Engineer: The surface this nanobody covers is a largely hydrophobic patch where a helix lies beside beta strands, with charged residues around its rim. It belongs to a UspA domain-containing protein from Sutterellaceae.

Target: MAGVKVLVTTDGSNLSDKAIDTAIDLTKQLGGELIGMTSVVGEAPTGGFEAEDAAVRDRLAAISRKAAEKGVPCEVVAEHADAIWKGVLACAVRHDVSFIVMASRGLGSIGSFLLGSETQKVLHQVDRPVLIVR

Starting nanobody: EVQVVESGGGLVQPGGSLRLSCAASGFASSVRIIAIGWYRQAPGNQHERVAIIVGPSRTFYPDSVKGRFTISRDNAKNTGYLQMNSLKSEDTAVYYCATLLYGLEIPPKLYWGQGTQVTVSS

Structure prediction before any mutation:
Amino acid sequence: MAGVKVLVTTDGSNLSDKAIDTAIDLTKQLGGELIGMTSVVGEAPTGGFEAEDAAVRDRLAAISRKAAEKGVPCEVVAEHADAIWKGVLACAVRHDVSFIVMASRGLGSIGSFLLGSETQKVLHQVDRPVLIVR
Amino acid sequence: EVQVVESGGGLVQPGGSLRLSCAASGFASSVRIIAIGWYRQAPGNQHERVAIIVGPSRTFYPDSVKGRFTISRDNAKNTGYLQMNSLKSEDTAVYYCATLLYGLEIPPKLYWGQGTQVTVSS
Repeated sequence: MAGVKVLVTTDGSNLSDKAIDTAIDLTKQLGGELIGMTSVVGEAPTGGFEAEDAAVRDRLAAISRKAAEKGVPCEVVAEHADAIWKGVLACAVRHDVSFIVMASRGLGSIGSFLLGSETQKVLHQVDRPVLIVR
Repeated sequence: EVQVVESGGGLVQPGGSLRLSCAASGFASSVRIIAIGWYRQAPGNQHERVAIIVGPSRTFYPDSVKGRFTISRDNAKNTGYLQMNSLKSEDTAVYYCATLLYGLEIPPKLYWGQGTQVTVSS
């Protein structure tokens, strides 16, 4: 039966890989299921997942493999939206997730100890716990 | 030092009710409890999660207790509660509280209590 869902987002960076590992451990400790996502700016391609760019598919496949290695049930999705943060929030609402796990910075962050702009926008808008991985 | 302490266990007749409490302490005020879960173990069985509350109000229950058990929390007291109604002999177990703390360790981890016995018997 449906239980605790943990959402993790990846942009392919090493820091988001740490977020994935954290999310898998958390999901396993909680006995829940993992939703792995990547946010893509723009419209969804005609033809569904098979029409997604190889890089998008590879990022999602990596999440699936890591979750399977740990025995954690996992679903993956490419979420298309006008902005990265909007995709994260839309995915969280659509899947009714309990937690969001994300990196403090993504690939677009510039040499800083500060949170990335997409992460900041998620935190400003979110109605559920967000775990920031540094 | 983080402490998680359960209370409220005991002996109750079938059909009765019991309220468990879970108090967490030993951490700075900047540390947040982001989830509280109740788990149980009967002899010969694996641990079963019977309730979890995530954030202020998102709750989840397995079918075995849905409609009979209610989890809640009081953030000001760092305390979680499990109201158990319509108890059955099958509910007999040691009940454990686990709390997920954010802002203490990275990654966050569950901190467990020592357990409280619940016995449902005539």

Analyst: Every structure and binding outcome here is a computer prediction, with nothing measured. Numbering runs sequentially along each chain, not by an antibody scheme. Each round compares a binder mutation with the working design, the best so far.

Engineer: How does L100S, in CDR3, affect binding?

Analyst: Predicted binding is unchanged, so leucine stays. It rests against the target's L26 and F99, whereas serine hydrogen bonds to the target's Q29, and some CDR2 contacts slip away. The polar bond may offset the lost packing.

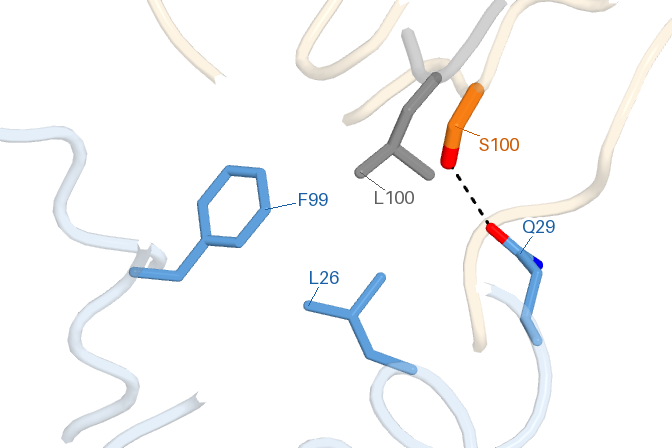
L100S is shown with the old side chain in gray, the new one in orange, and target residues L26, Q29 and F99 in blue. Only one of the repeated predictions is pictured each time, with dashes for its possible hydrogen bonds; some don't hold up in repeat predictions, and the text doesn't count them.

Engineer: Does L110V, also in CDR3, enhance binding?

Analyst: Yes, predicted binding is greatly enhanced, and valine enters the working design. Both side chains lie against the target's Q29 and L30, though the backbone hydrogen bond to Q29 goes. The binder's framework Y39 now meets target L30 and bonds to its backbone, while binder I34 shifts from target F99 to P129. The shorter side chain may let the framework settle closer to the helix, outweighing some lost CDR2 contacts.

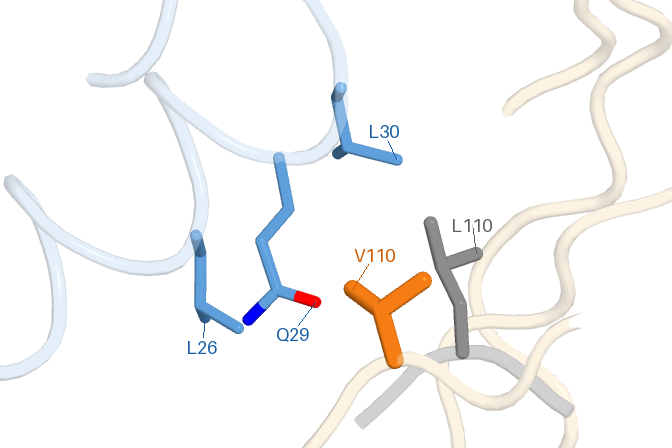
L110V is shown with target residues L26, Q29 and L30.

Engineer: Which binds more strongly, Y102W in CDR3 or the working design?

Analyst: The working design, by a wide predicted margin. Tyrosine contacts the target's L131 and hydrogen bonds to the backbone of its I132. With tryptophan, no reliable bound arrangement emerges. The larger ring may not fit beside that strand, but there are no contacts to confirm it.

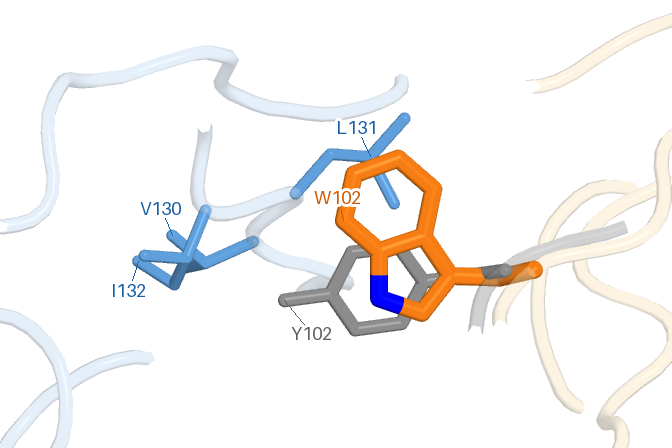
Y102W is shown with target residues V130, L131 and I132.

Engineer: What is the outcome of Y102A?

Analyst: Improved binding is predicted, and alanine is carried forward. It gives up tyrosine's hydrogen bond and only grazes target L131. However, the backbone of binder L104 gains a hydrogen bond to target R134, and binder W112 gains one to target Q29. Less bulk here seems to let other residues reach the target, which would also fit the tryptophan result.

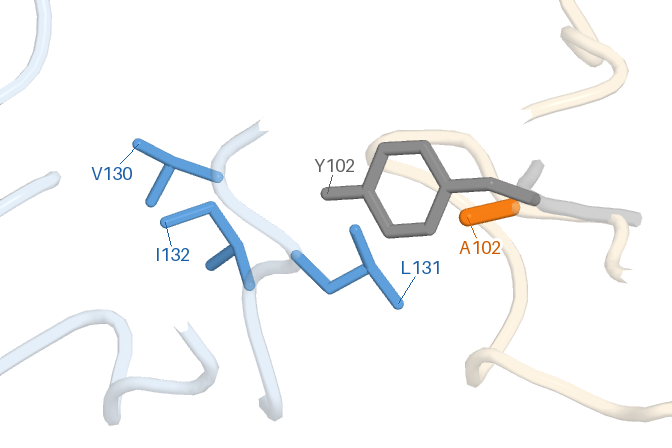
Y102A is shown with target residues V130, L131 and I132.

Engineer: Is binding enhanced by P108H, further along CDR3?

Analyst: No, it is predicted to diminish. Proline nestles against the target's T22 and L131, while histidine keeps only L131. The hydrogen bonds from binder L104 and W112 disappear, as does the contact between binder I52 and target L30. Proline's compact, rigid ring may hold the loop in a shape that supports them.

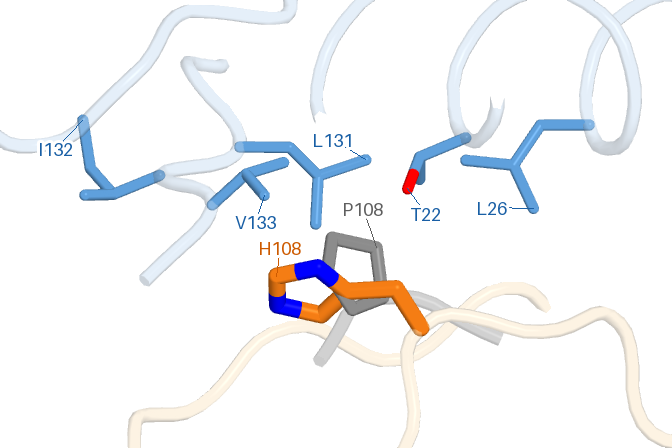
P108H is shown with target residues T22, L26, L131, I132 and V133.

Engineer: How does P108Q rank against the working design?

Analyst: The working design is predicted to bind more strongly, so proline stays. Glutamine keeps the contact with target L131 and adds a hydrogen bond to the target's I132 backbone. Yet it loses target T22 and the same surrounding contacts as histidine. An added bond apparently cannot replace proline's fit.

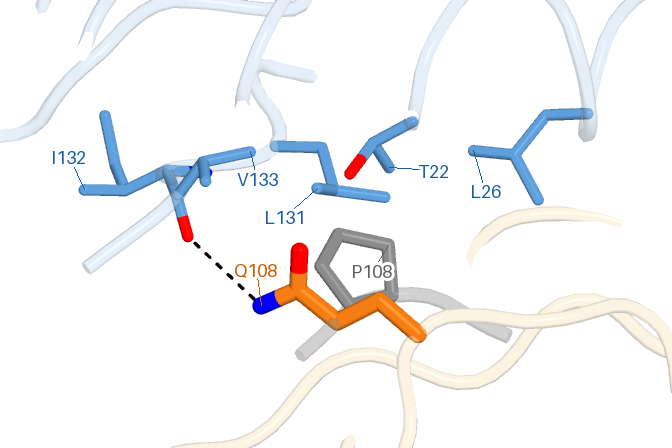
P108Q is shown with target residues T22, L26, L131, I132 and V133.

Engineer: How would you characterise V110I?

Analyst: Predicted binding is severely impaired, and valine remains. Isoleucine keeps the target's Q29 and L30 and also reaches its L26, but binder I52 loses target L30, and binder L104 loses its bond to target R134. Isoleucine and leucine are each a carbon larger than valine and both fare far worse, suggesting that extra bulk against the helix displaces other parts of the binder.

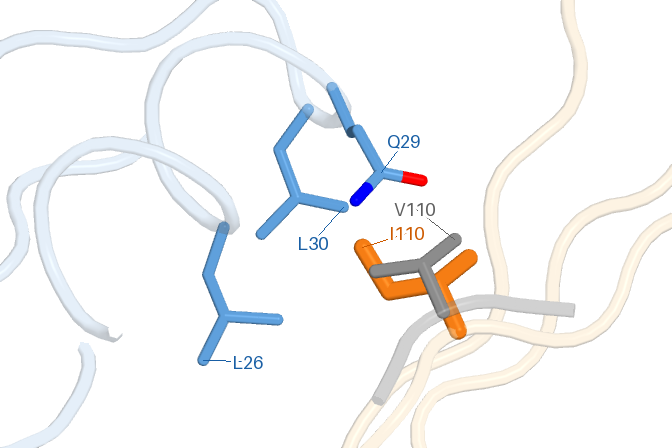
V110I is shown with target residues L26, Q29 and L30.

Engineer: Does Y61L, in CDR2, strengthen binding?

Analyst: No, modelled binding is essentially unaltered, and tyrosine is kept. It only brushes the target's M1, and leucine makes no lasting contact, so there seems little to gain or lose.

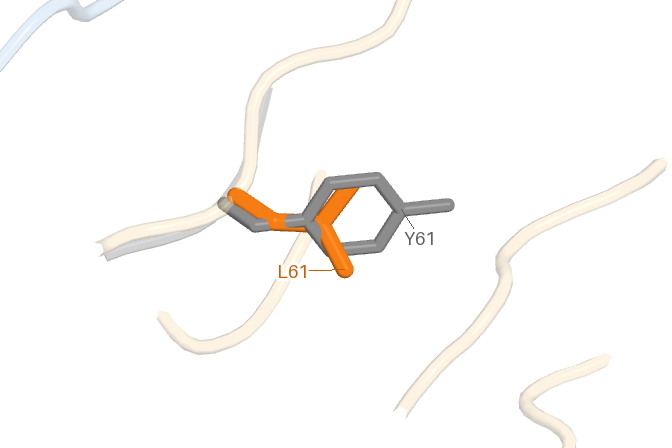
Y61L is shown with no target residue close enough to draw.

Engineer: Which is stronger, I52S in CDR2 or the working design?

Analyst: The working design is predicted to be far stronger. Isoleucine sits against the target's V4 and L30, while the serine variant cannot be placed on the target with confidence. A small polar group probably leaves those hydrophobic side chains poorly covered.

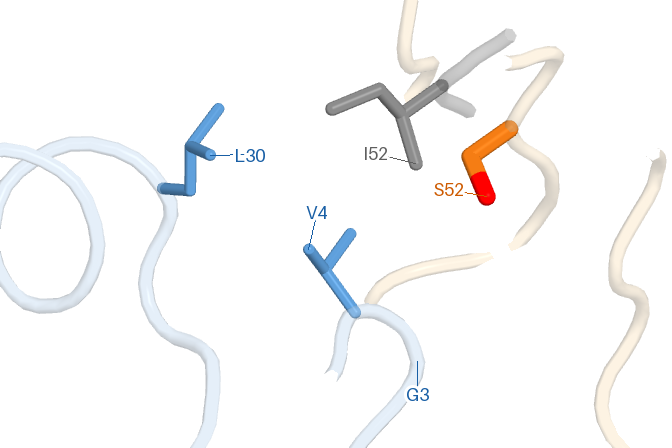
I52S is shown with target residues G3, V4 and L30.

Engineer: Back in CDR3, what does L100F do?

Analyst: It sharply impairs predicted binding and is dropped. Leucine at this stage touches the target's L26, F99 and L131, whereas phenylalanine yields no dependable complex. Since serine was tolerated, albeit in the starting design, the likelier problem is a rigid ring too large for the space.

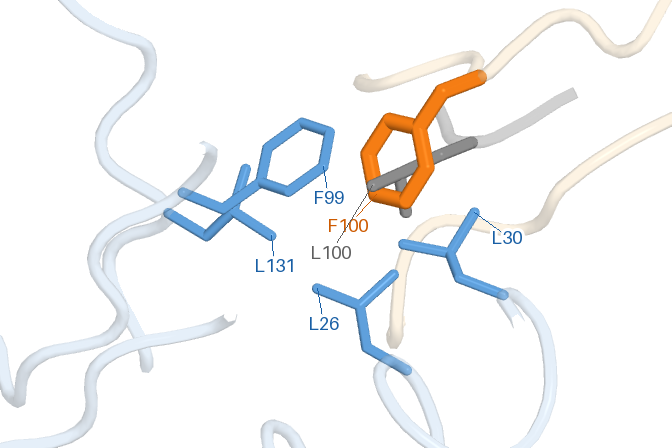
L100F is shown with target residues L26, L30, F99 and L131.

Engineer: Is binding enhanced by P107D in the same loop?

Analyst: Yes, the prediction improves, and aspartate joins the working design. This proline has no consistent target partner. Aspartate forms a salt bridge with the target's K18 and a hydrogen bond to the backbone of its R134, apparently putting an idle position to use at the polar rim.

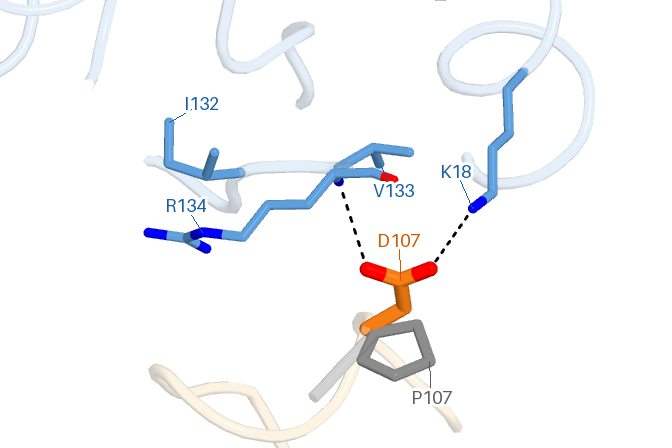
P107D is shown with target residues K18, I132, V133 and R134.

Engineer: How does D107N rank against that design?

Analyst: They look equivalent in predicted binding, so aspartate stays. Neutral asparagine loses the salt bridge to target K18, but keeps the bond to the target's R134 backbone and leans on its V133. The shared hydrogen bond may matter more than the charge, or the new packing may compensate.

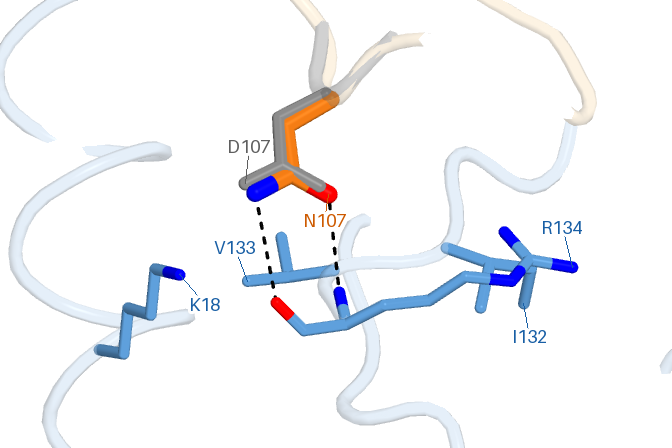
D107N is shown with target residues K18, I132, V133 and R134.

Engineer: What is the binding outcome of P108D?

Analyst: Heavily impaired binding is predicted, so proline is retained. It now contacts the target's T22, L131 and V133, of which aspartate keeps only L131. Binder D107 loses its salt bridge and hydrogen bond, and binder I52 loses target L30, although binder V54 and L104 gain some packing. A charge probably suits this hydrophobic spot poorly and, as with histidine and glutamine, the loop may lose its shape.

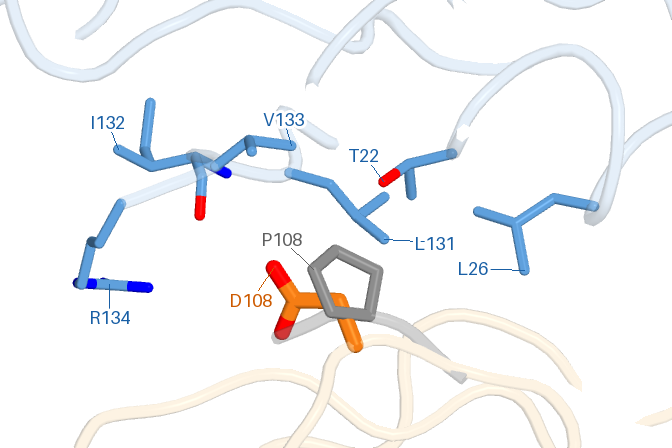
P108D is shown with target residues T22, L26, L131, I132, V133 and R134.

Engineer: Does the CDR2 mutation R58K enhance binding?

Analyst: No, computed binding is about the same, and arginine stays. Either residue forms a salt bridge with the target's D96. Lysine avoids arginine's closeness to the target's positively charged R128, with no evident benefit, so that repulsion is probably minor.

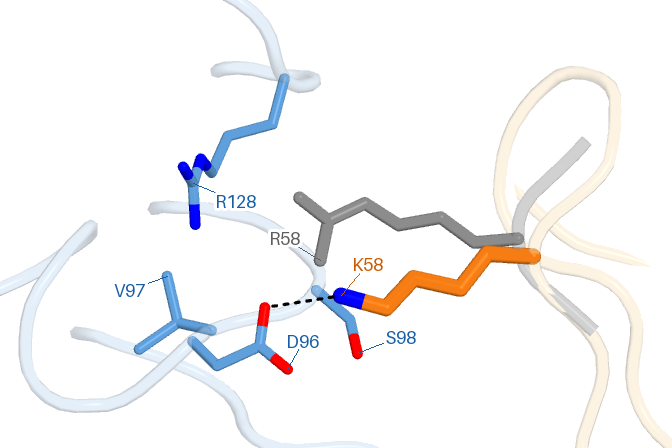
R58K is shown with target residues D96, V97, S98 and R128.

Engineer: Which binds more strongly, neighbouring S57N or the working design?

Analyst: Neither; the predictions look equivalent, and serine remains. Neither side chain holds a contact with the target, which plausibly explains the indifference.

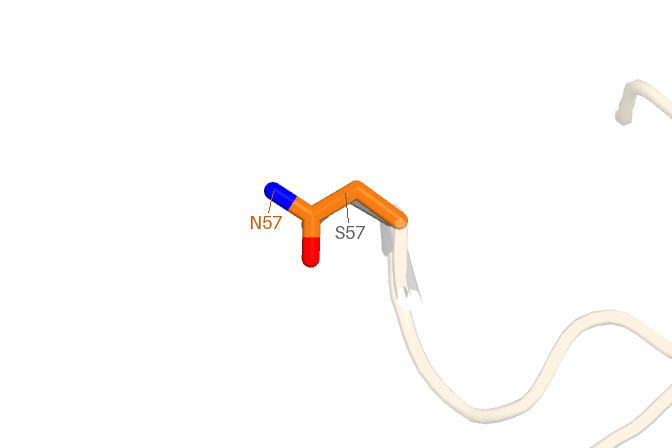
S57N is shown with no target residue close enough to draw.

Engineer: Which design comes out best overall?

Analyst: The one carrying L110V, Y102A and P107D. It is predicted to bind far better than the start, with a confidently modelled interface.

Its sequence is: EVQVVESGGGLVQPGGSLRLSCAASGFASSVRIIAIGWYRQAPGNQHERVAIIVGPSRTFYPDSVKGRFTISRDNAKNTGYLQMNSLKSEDTAVYYCATLLAGLEIDPKVYWGQGTQVTVSS

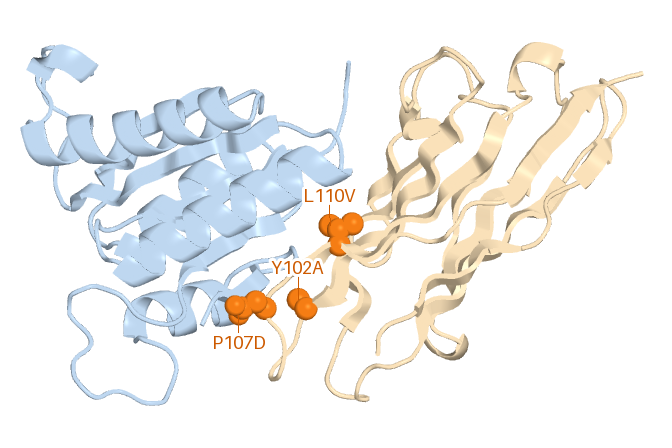
The final complex is shown with the target in pale blue, the binder in pale orange, and the side chains changed by L110V, Y102A and P107D as orange spheres.

Engineer: So what does this target want from a binder?

Analyst: The predictions favor closely fitted hydrophobic side chains at the centre: binder I52 against target V4 and L30, binder L100 against target L26, F99 and L131, and binder I34 against target P129 and L131. In CDR3 they favor valine at 110 against the helix, proline at 108 between helix and strand, and a small residue at 102.

Around that centre, they favor polar partners: aspartate or asparagine at binder 107 for the target's R134 backbone, and arginine or lysine at binder 58 for the target's D96. The binder's framework Y39, R49 and W112 add hydrogen bonds around the end of the helix, though no mutation tests them. Binder positions 57 and 61 tolerate the changes tried.

The predictions argue against larger aromatic rings at binder 100 and 102, leucine or isoleucine at 110, a small polar residue at 52, and replacing the proline at 108.